An exposed tryptophan, with a second one nearby, marks this site on 8-oxo-dGTP diphosphatase from Vibrionaceae. The binder is a nanobody, and residues are numbered sequentially along each chain, without an antibody scheme. All structures and outcomes here are computed, not measured.

Target: MTIAKPHVIVVAGVIEKQGYYFIAQRFDDASQGGLWEFPGGKVEQGETPIQALERELSEELSITTTTGMWLADSVFDYGDKVVELKGYLSHWRQGDIMLNSHQKIAWVSLRQLADYQFCAADYPIIAALQQYIASRDSDIS

Starting nanobody: EVQLVESGGGVVQPGGSLRLSCVASRIDVSTDTIAWYRQTPGNQRDWLATIYNAGITDYADSVKGRFTVSRDNAKNTVYLQMNSLRPEDTALYYCRDVNGNYWGQGTLVTVSS

The predicted pose of the binder on its target:
Amino acid sequence: MTIAKPHVIVVAGVIEKQGYYFIAQRFDDASQGGLWEFPGGKVEQGETPIQALERELSEELSITTTTGMWLADSVFDYGDKVVELKGYLSHWRQGDIMLNSHQKIAWVSLRQLADYQFCAADYPIIAALQQYIASRDSDIS
Amino acid sequence: EVQLVESGGGVVQPGGSLRLSCVASRIDVSTDTIAWYRQTPGNQRDWLATIYNAGITDYADSVKGRFTVSRDNAKNTVYLQMNSLRPEDTALYYCRDVNGNYWGQGTLVTVSS
Repeated sequence: MTIAKPHVIVVAGVIEKQGYYFIAQRFDDASQGGLWEFPGGKVEQGETPIQALERELSEELSITTTTGMWLADSVFDYGDKVVELKGYLSHWRQGDIMLNSHQKIAWVSLRQLADYQFCAADYPIIAALQQYIASRDSDIS
Repeated sequence: EVQLVESGGGVVQPGGSLRLSCVASRIDVSTDTIAWYRQTPGNQRDWLATIYNAGITDYADSVKGRFTVSRDNAKNTVYLQMNSLRPEDTALYYCRDVNGNYWGQGTLVTVSS
């Protein structure tokens, strides 16, 4: 009898400030090392996805956030596990950003996202963000 | 060996102004997020201001409107302009490269009559 491949629920927050989006680079020696991501982490037992995201952003970046609109789910099979990444808009409320879990950060425009190599699971979140902003801007004009 | 060197601290009367400098070596301030903090004896460091790689700035409520962070990429330097100084601004002021978590040694600012 083969043990089923682990399925991990992960959350990610898309933080916006003045038309720029926050991305962070994983440490070189980590799994997916050196790749960029929207920050977040695993949903722990007893948490909702929103609770996990706000906790992870507090732990990783030392900031208080609130969670906005869901953007997309991304399901990716890394071979040894399946990751379900739930992407949300995230609103920075208080605190200053500290790099407790990443080697580098950047604030980038939508166009600039293409200049970075992301973890595979993050690309559907990028696509959903691009679609959301395009739809919003069309409605406003 | 990354170094951040703060300077420009000193003694100033209430209502006065000072400009602090943070000169960086072995990192590029134009690509990094740089922040200013201050610390009084026996207390944690307080965040004051940040300048991000995109040129966006952010400030703590206690200094908003009085302090301005800026940078000069040609000199690899970040500045903190401090206006309308108060005795409670007396502290050791640090700059930090957030990307690599590097700290300077600090420069002392004393505001007293």

Each variant mutates the incumbent, the best nanobody so far, and its mutations are kept only if it takes that place.

What happens on changing Tyr52 to Leu in CDR2, where the tyrosine rests against target Trp92 and Trp107?

Prediction: The variant ranks worse and has no reliable pose. Leucine probably covers the tryptophans less well than a flat ring does.

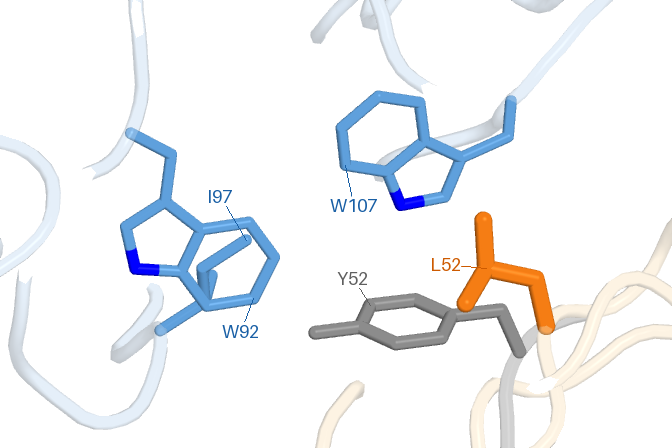
Tyr52 to Leu near target Trp92, Ile97 and Trp107, with the old side chain gray, the new one orange and target residues blue. In every panel, a dashed line is a polar contact in that particular model; the text counts only contacts that most of the models share.

Ile56, also in CDR2, lies against target Lys17, Gln18 and Tyr20. How does Ile56 to Ser fare?

Prediction: Binding is less likely, by the model, and placement is uncertain. Small, polar serine presumably gives up nonpolar contact with this patch.

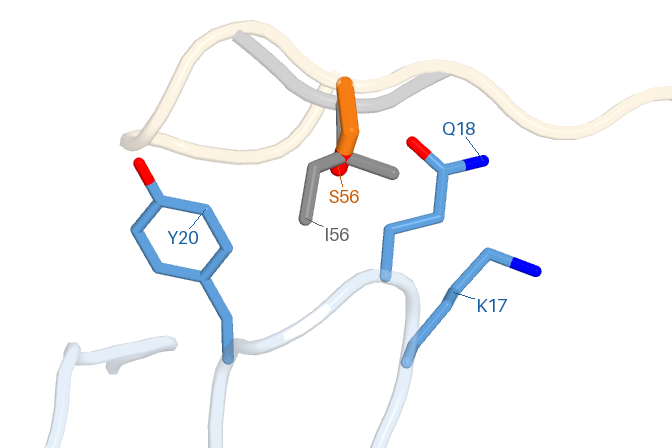
Ile56 to Ser, overlaid on the earlier pose, near target Lys17, Gln18 and Tyr20.

What about Tyr52 to Glu, beside the target tryptophans, together with Arg96 to Asn, where CDR3 touches target Met98?

Prediction: The pair ranks worse, without a dependable pose. A charge against aromatic rings may be costly, but either mutation could be responsible.

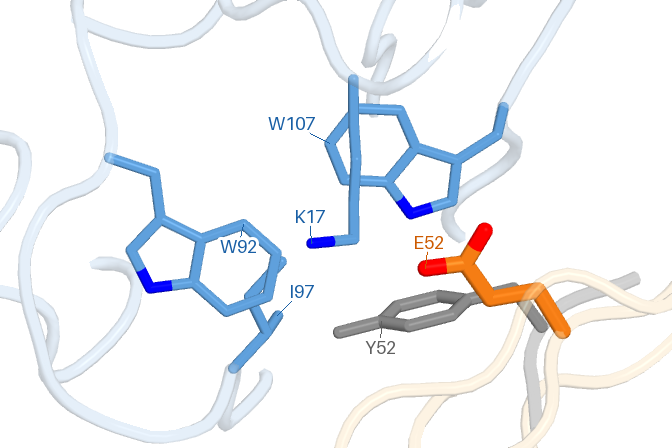
Tyr52 to Glu, overlaid on the earlier pose, near target Trp92, Ile97 and Trp107.

Thr33 in CDR1 only grazes target Ile105. What does Thr33 to Ser do?

Prediction: It ranks far better and becomes the incumbent. Ser33 makes no consistent target contact, while nanobody Asp58 now meets target Trp92 and nanobody Arg96 leaves target Met98. These contacts do not explain so large a gain.

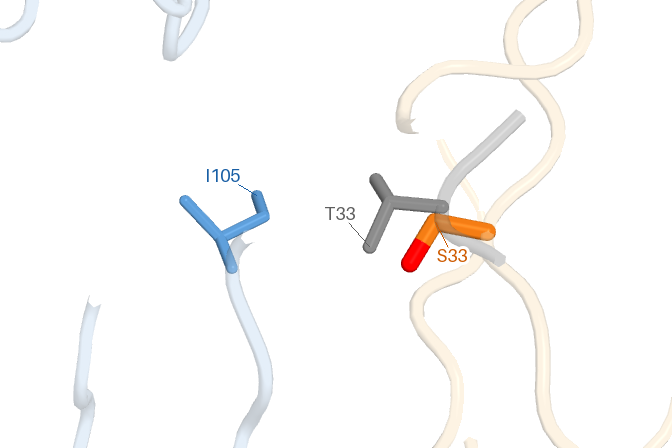
Thr33 to Ser near target Ile105.

Nanobody Thr50 brushes target Asp96, and Tyr52 now sits among target Trp92, Ile97, Ile105 and Trp107. What follows from Thr50 to Val with Tyr52 to Arg?

Prediction: The variant ranks far worse and cannot be placed confidently. Charged arginine may suit this hydrophobic patch poorly, though losing the threonine hydroxyl could also matter.

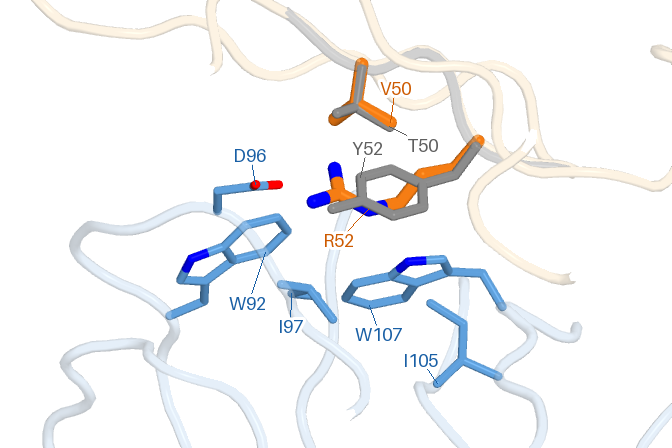
Thr50 to Val and Tyr52 to Arg, overlaid on the earlier pose, near target Trp92, Asp96 and Trp107.

Asp58 in CDR2 touches target Trp92. How does Asp58 to Trp compare?

Prediction: The modelled interface improves, and Trp58 is kept. It contacts target Lys17, Trp92 and Arg93 and hydrogen-bonds to the backbone of target Gly95, while nanobody Val98 gains target Ile105. The indole likely helps by combining a broad surface with a hydrogen-bond donor.

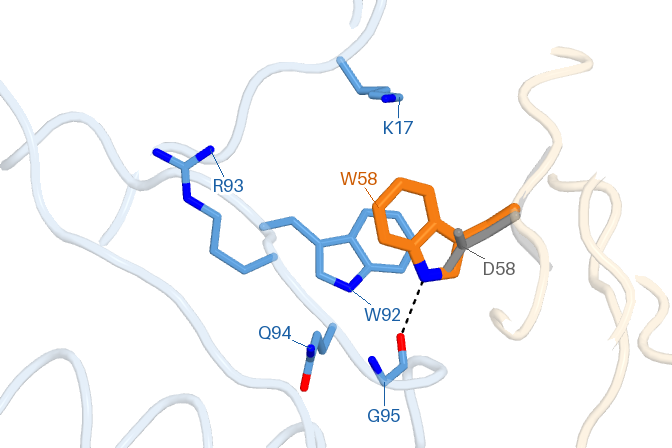
Asp58 to Trp near target Lys17, Trp92, Arg93 and Gly95.

What comes of Tyr52 to Gln, at the hydrophobic patch, plus Ile56 to Leu, where isoleucine now meets target Lys17, Tyr20 and Trp107?

Prediction: This variant is far less likely to bind, by the model, and no trustworthy pose emerges. The lost ring, the shifted branch point or both may spoil the fit.

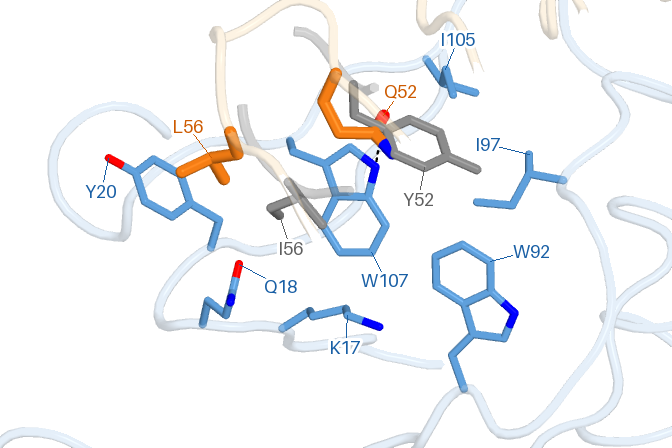
Tyr52 to Gln and Ile56 to Leu near target Tyr20, Trp92 and Trp107.

Nanobody Tyr52 and Trp58 both lean on target Trp92. What is the effect of Tyr52 to Phe with Trp58 to Leu?

Prediction: The modelled interface deteriorates sharply. Phe52 keeps the tyrosine's partners, whereas Leu58 retains target Lys17 and Trp92 but loses Arg93 and the Gly95 hydrogen bond. That suggests a cost at position 58, although neither mutation is isolated.

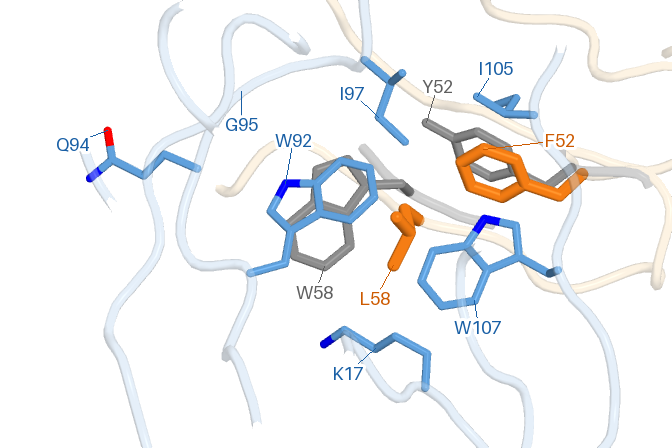
Tyr52 to Phe and Trp58 to Leu near target Lys17, Trp92, Gly95 and Trp107.

How about Tyr52 to Lys with Ile56 to Thr, replacing two residues that touch target Trp107?

Prediction: The combination ranks far worse, its pose unresolved. Both mutations add polarity where nonpolar packing seems preferred.

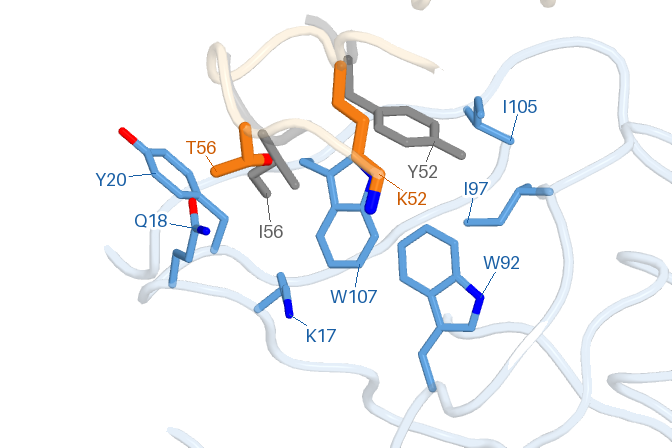
Tyr52 to Lys and Ile56 to Thr, overlaid on the earlier pose, near target Tyr20, Trp92 and Trp107.

Ala54 in CDR2 nestles against target Tyr20 and Trp107. What does Ala54 to Val bring?

Prediction: It ranks worse. Val54 touches the same rings, but nanobody Asn53 loses contact with target Ala106, perhaps because the added bulk nudges the loop.

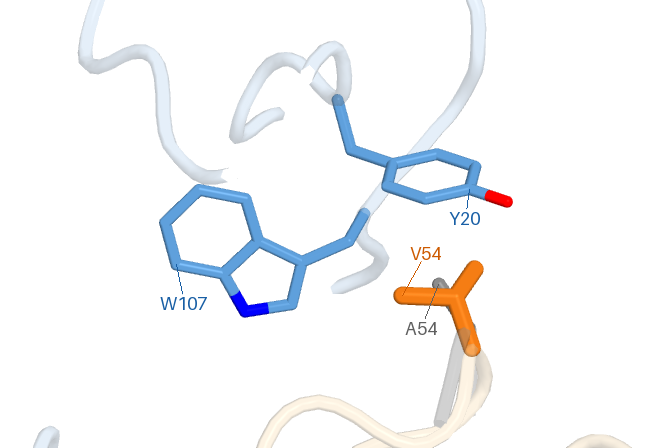
Ala54 to Val near target Tyr20 and Trp107.

Nanobody Trp58 spans target Lys17, Trp92 and Arg93 and bonds to Gly95. How does Trp58 to Tyr perform?

Prediction: It is predicted to destabilize the complex greatly. Tyr58 touches target Trp92 and Gly95, but loses Lys17 and hydrogen-bonds to the Arg93 backbone instead. An aromatic ring alone apparently cannot replace the indole's size and geometry.

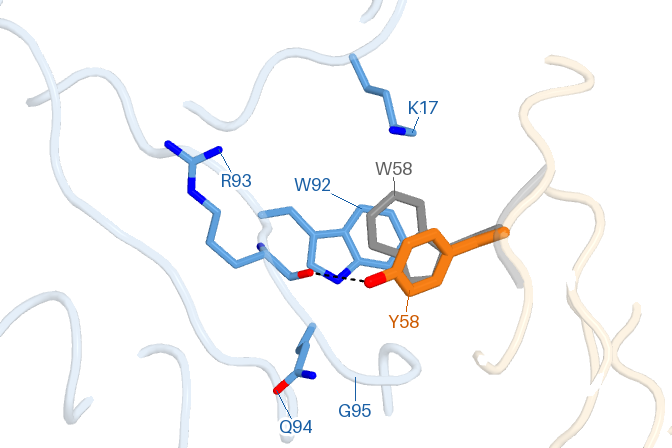
Trp58 to Tyr near target Lys17, Trp92, Arg93 and Gly95.

What about Ala54 to Gly, at the residue facing target Tyr20 and Trp107?

Prediction: The variant ranks far worse. Gly54 scarcely reaches target Tyr20, and nanobody Val98 loses target Ile105. Removing the methyl probably leaves a gap and loosens the loop.

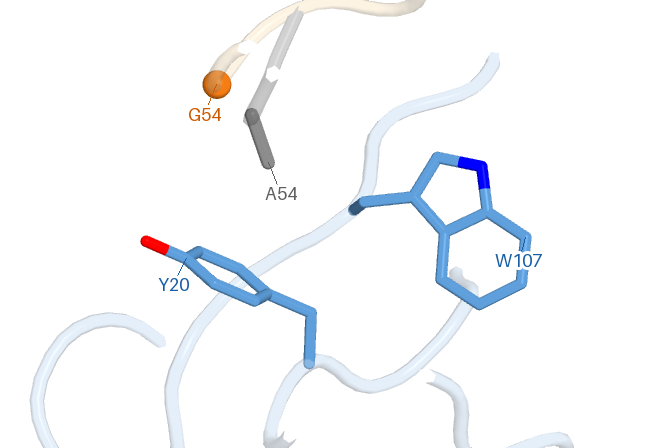
Ala54 to Gly near target Tyr20 and Trp107.

Asn99 in CDR3 touches target Lys104 and hydrogen-bonds to the Ile105 backbone. What if Asn99 to Met accompanies Trp58 to Ile, beside target Trp92?

Prediction: Binding becomes far less likely, by the model, with no convincing pose. Each mutation may forfeit a hydrogen bond to the target backbone, but their effects cannot be separated.

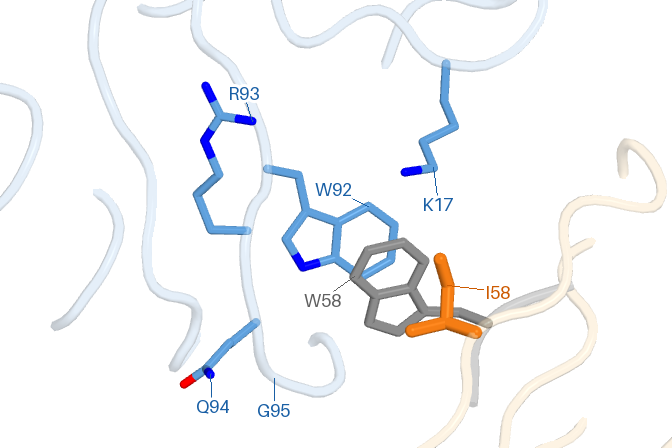
Trp58 to Ile near target Lys17, Trp92, Arg93 and Gly95.

Asn53 in CDR2 contacts target Ala106 and hydrogen-bonds to the Trp107 backbone. Where does Asn53 to Ile rank?

Prediction: It ranks far worse, and its placement is unreliable. A likely reason is that isoleucine's side chain cannot form hydrogen bonds.

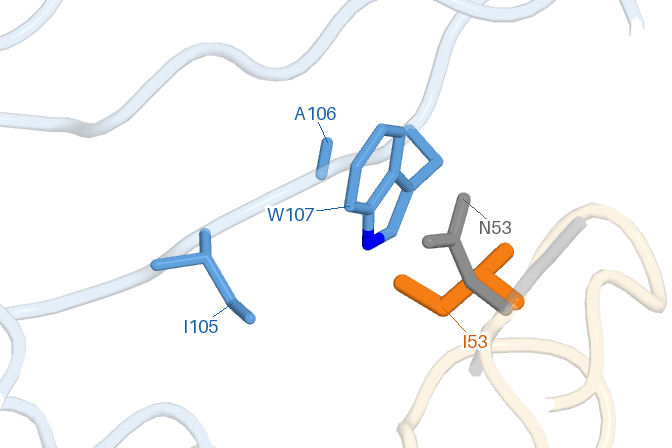
Asn53 to Ile near target Ile105, Ala106 and Trp107.

With nanobody Ser33 and Trp58 present, what does Tyr52 to Leu do among target Trp92, Ile97, Ile105 and Trp107?

Prediction: Again it ranks worse. Leu52 keeps the tryptophans but loses both isoleucines, suggesting that it underfills the patch. Nanobody Ala54 and Ile56 also lose target Trp107, and gains such as a salt bridge from nanobody Arg96 to target Asp96 do not compensate.

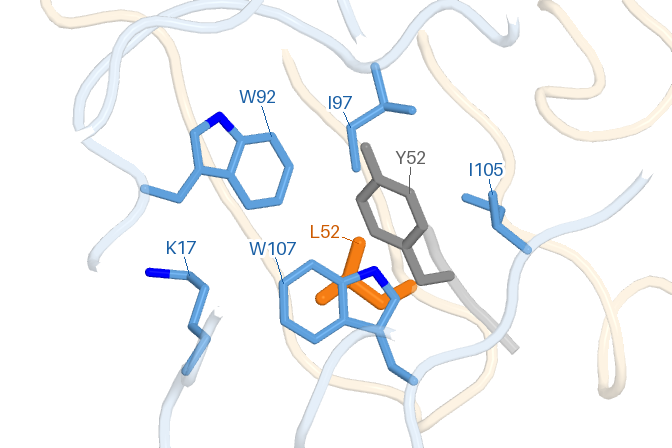
Tyr52 to Leu near target Trp92, Ile97, Ile105 and Trp107.

Nanobody Ala54 meets target Tyr20 and Trp107, while its neighbor Gly55 has no regular partner. What results from Ala54 to Val with Gly55 to Asp?

Prediction: The pair is predicted to stabilize the complex, and both mutations are kept. Val54 holds the same rings, Asp55 skims target Gln18, and nanobody Trp58 gains target Gln94. Since valine alone ranks worse, Asp55 makes the difference in this setting, possibly by reshaping the loop.

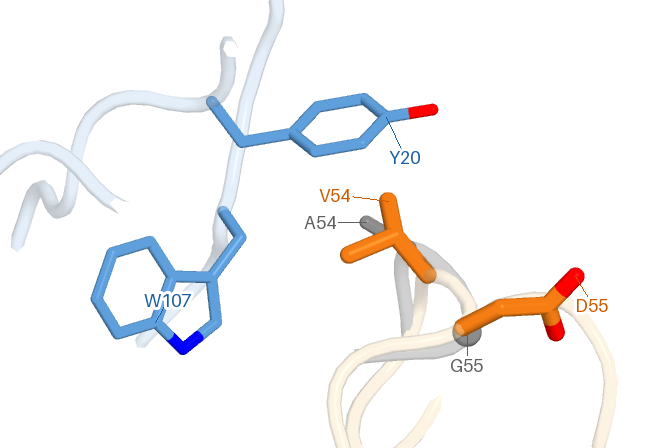
Ala54 to Val and Gly55 to Asp near target Tyr20 and Trp107.

How does Asn99 to Tyr fare, where asparagine engages target Lys104 and the Ile105 backbone?

Prediction: The modelled interface deteriorates greatly. Tyr99 keeps both interactions and adds packing against target Leu99 and Ile105, while nanobody Trp58 loses target Gln94. The contacts do not readily explain the drop.

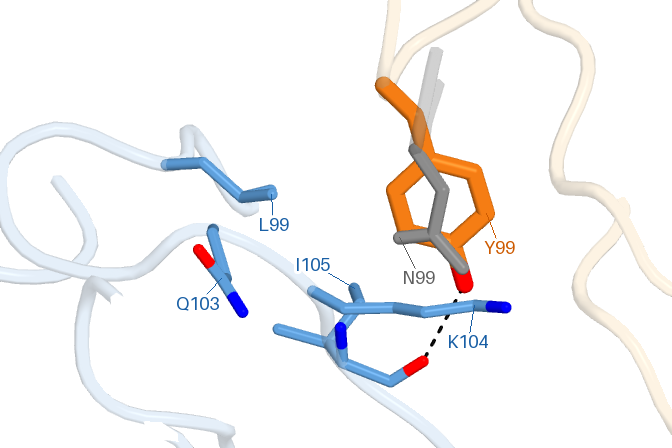
Asn99 to Tyr near target Leu99, Lys104 and Ile105.

Nanobody Val54 and Ile56 together cover target Lys17, Gln18, Tyr20 and Trp107. What happens with Val54 to Gly and Ile56 to Leu?

Prediction: The variant ranks far worse. Gly54 has no lasting contact, Leu56 keeps only target Trp107, and nanobody Trp58 loses target Arg93 and Gln94. Nanobody Arg96 gains interactions with target Asp96, Ile97 and Met98, which apparently cannot offset the lost CDR2 packing.

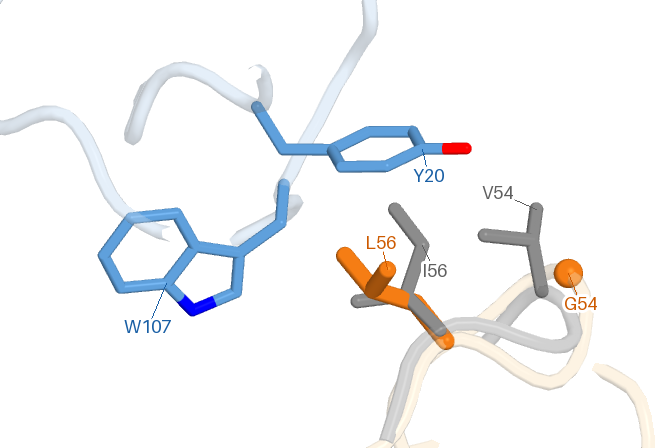
Val54 to Gly and Ile56 to Leu near target Tyr20 and Trp107, with the old binder overlaid on the new pose.

The best design carries Thr33 to Ser, Ala54 to Val, Gly55 to Asp and Asp58 to Trp. It ranks far better than the start, and its interface is predicted with confidence.

Final nanobody: EVQLVESGGGVVQPGGSLRLSCVASRIDVSTDSIAWYRQTPGNQRDWLATIYNVDITWYADSVKGRFTVSRDNAKNTVYLQMNSLRPEDTALYYCRDVNGNYWGQGTLVTVSS

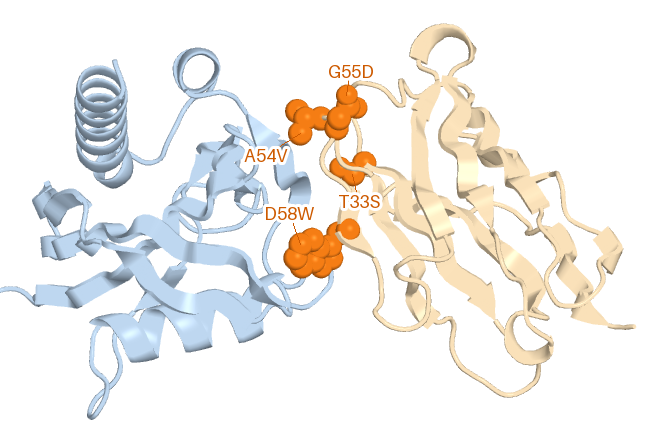
The final complex, with the target pale blue, the nanobody pale orange and side chains that differ from the start as orange spheres.

The predictions favor an interface carried mainly by CDR2. They prefer an aromatic ring at position 52, as tyrosine, against the target's tryptophans and isoleucines, and tryptophan at 58, reaching target Trp92 and the Gly95 backbone. Beside target Tyr20, they favor isoleucine at 56 and a small nonpolar side chain at 54, with valine preferred only alongside Asp55.

Around this core, the favored nanobody keeps polar partners: Asn53 and Asn99 hydrogen-bond to the target backbone, and Trp47 and Thr50 to target Asp96. Serine is favored at 33, for reasons the contacts leave unclear. The predictions discourage leucine at 52, glycine at 54, serine at 56, smaller residues at 58 and bulkier replacements for either asparagine. Charged or amide side chains at 52 also look unfavorable, though they appear only in paired mutations.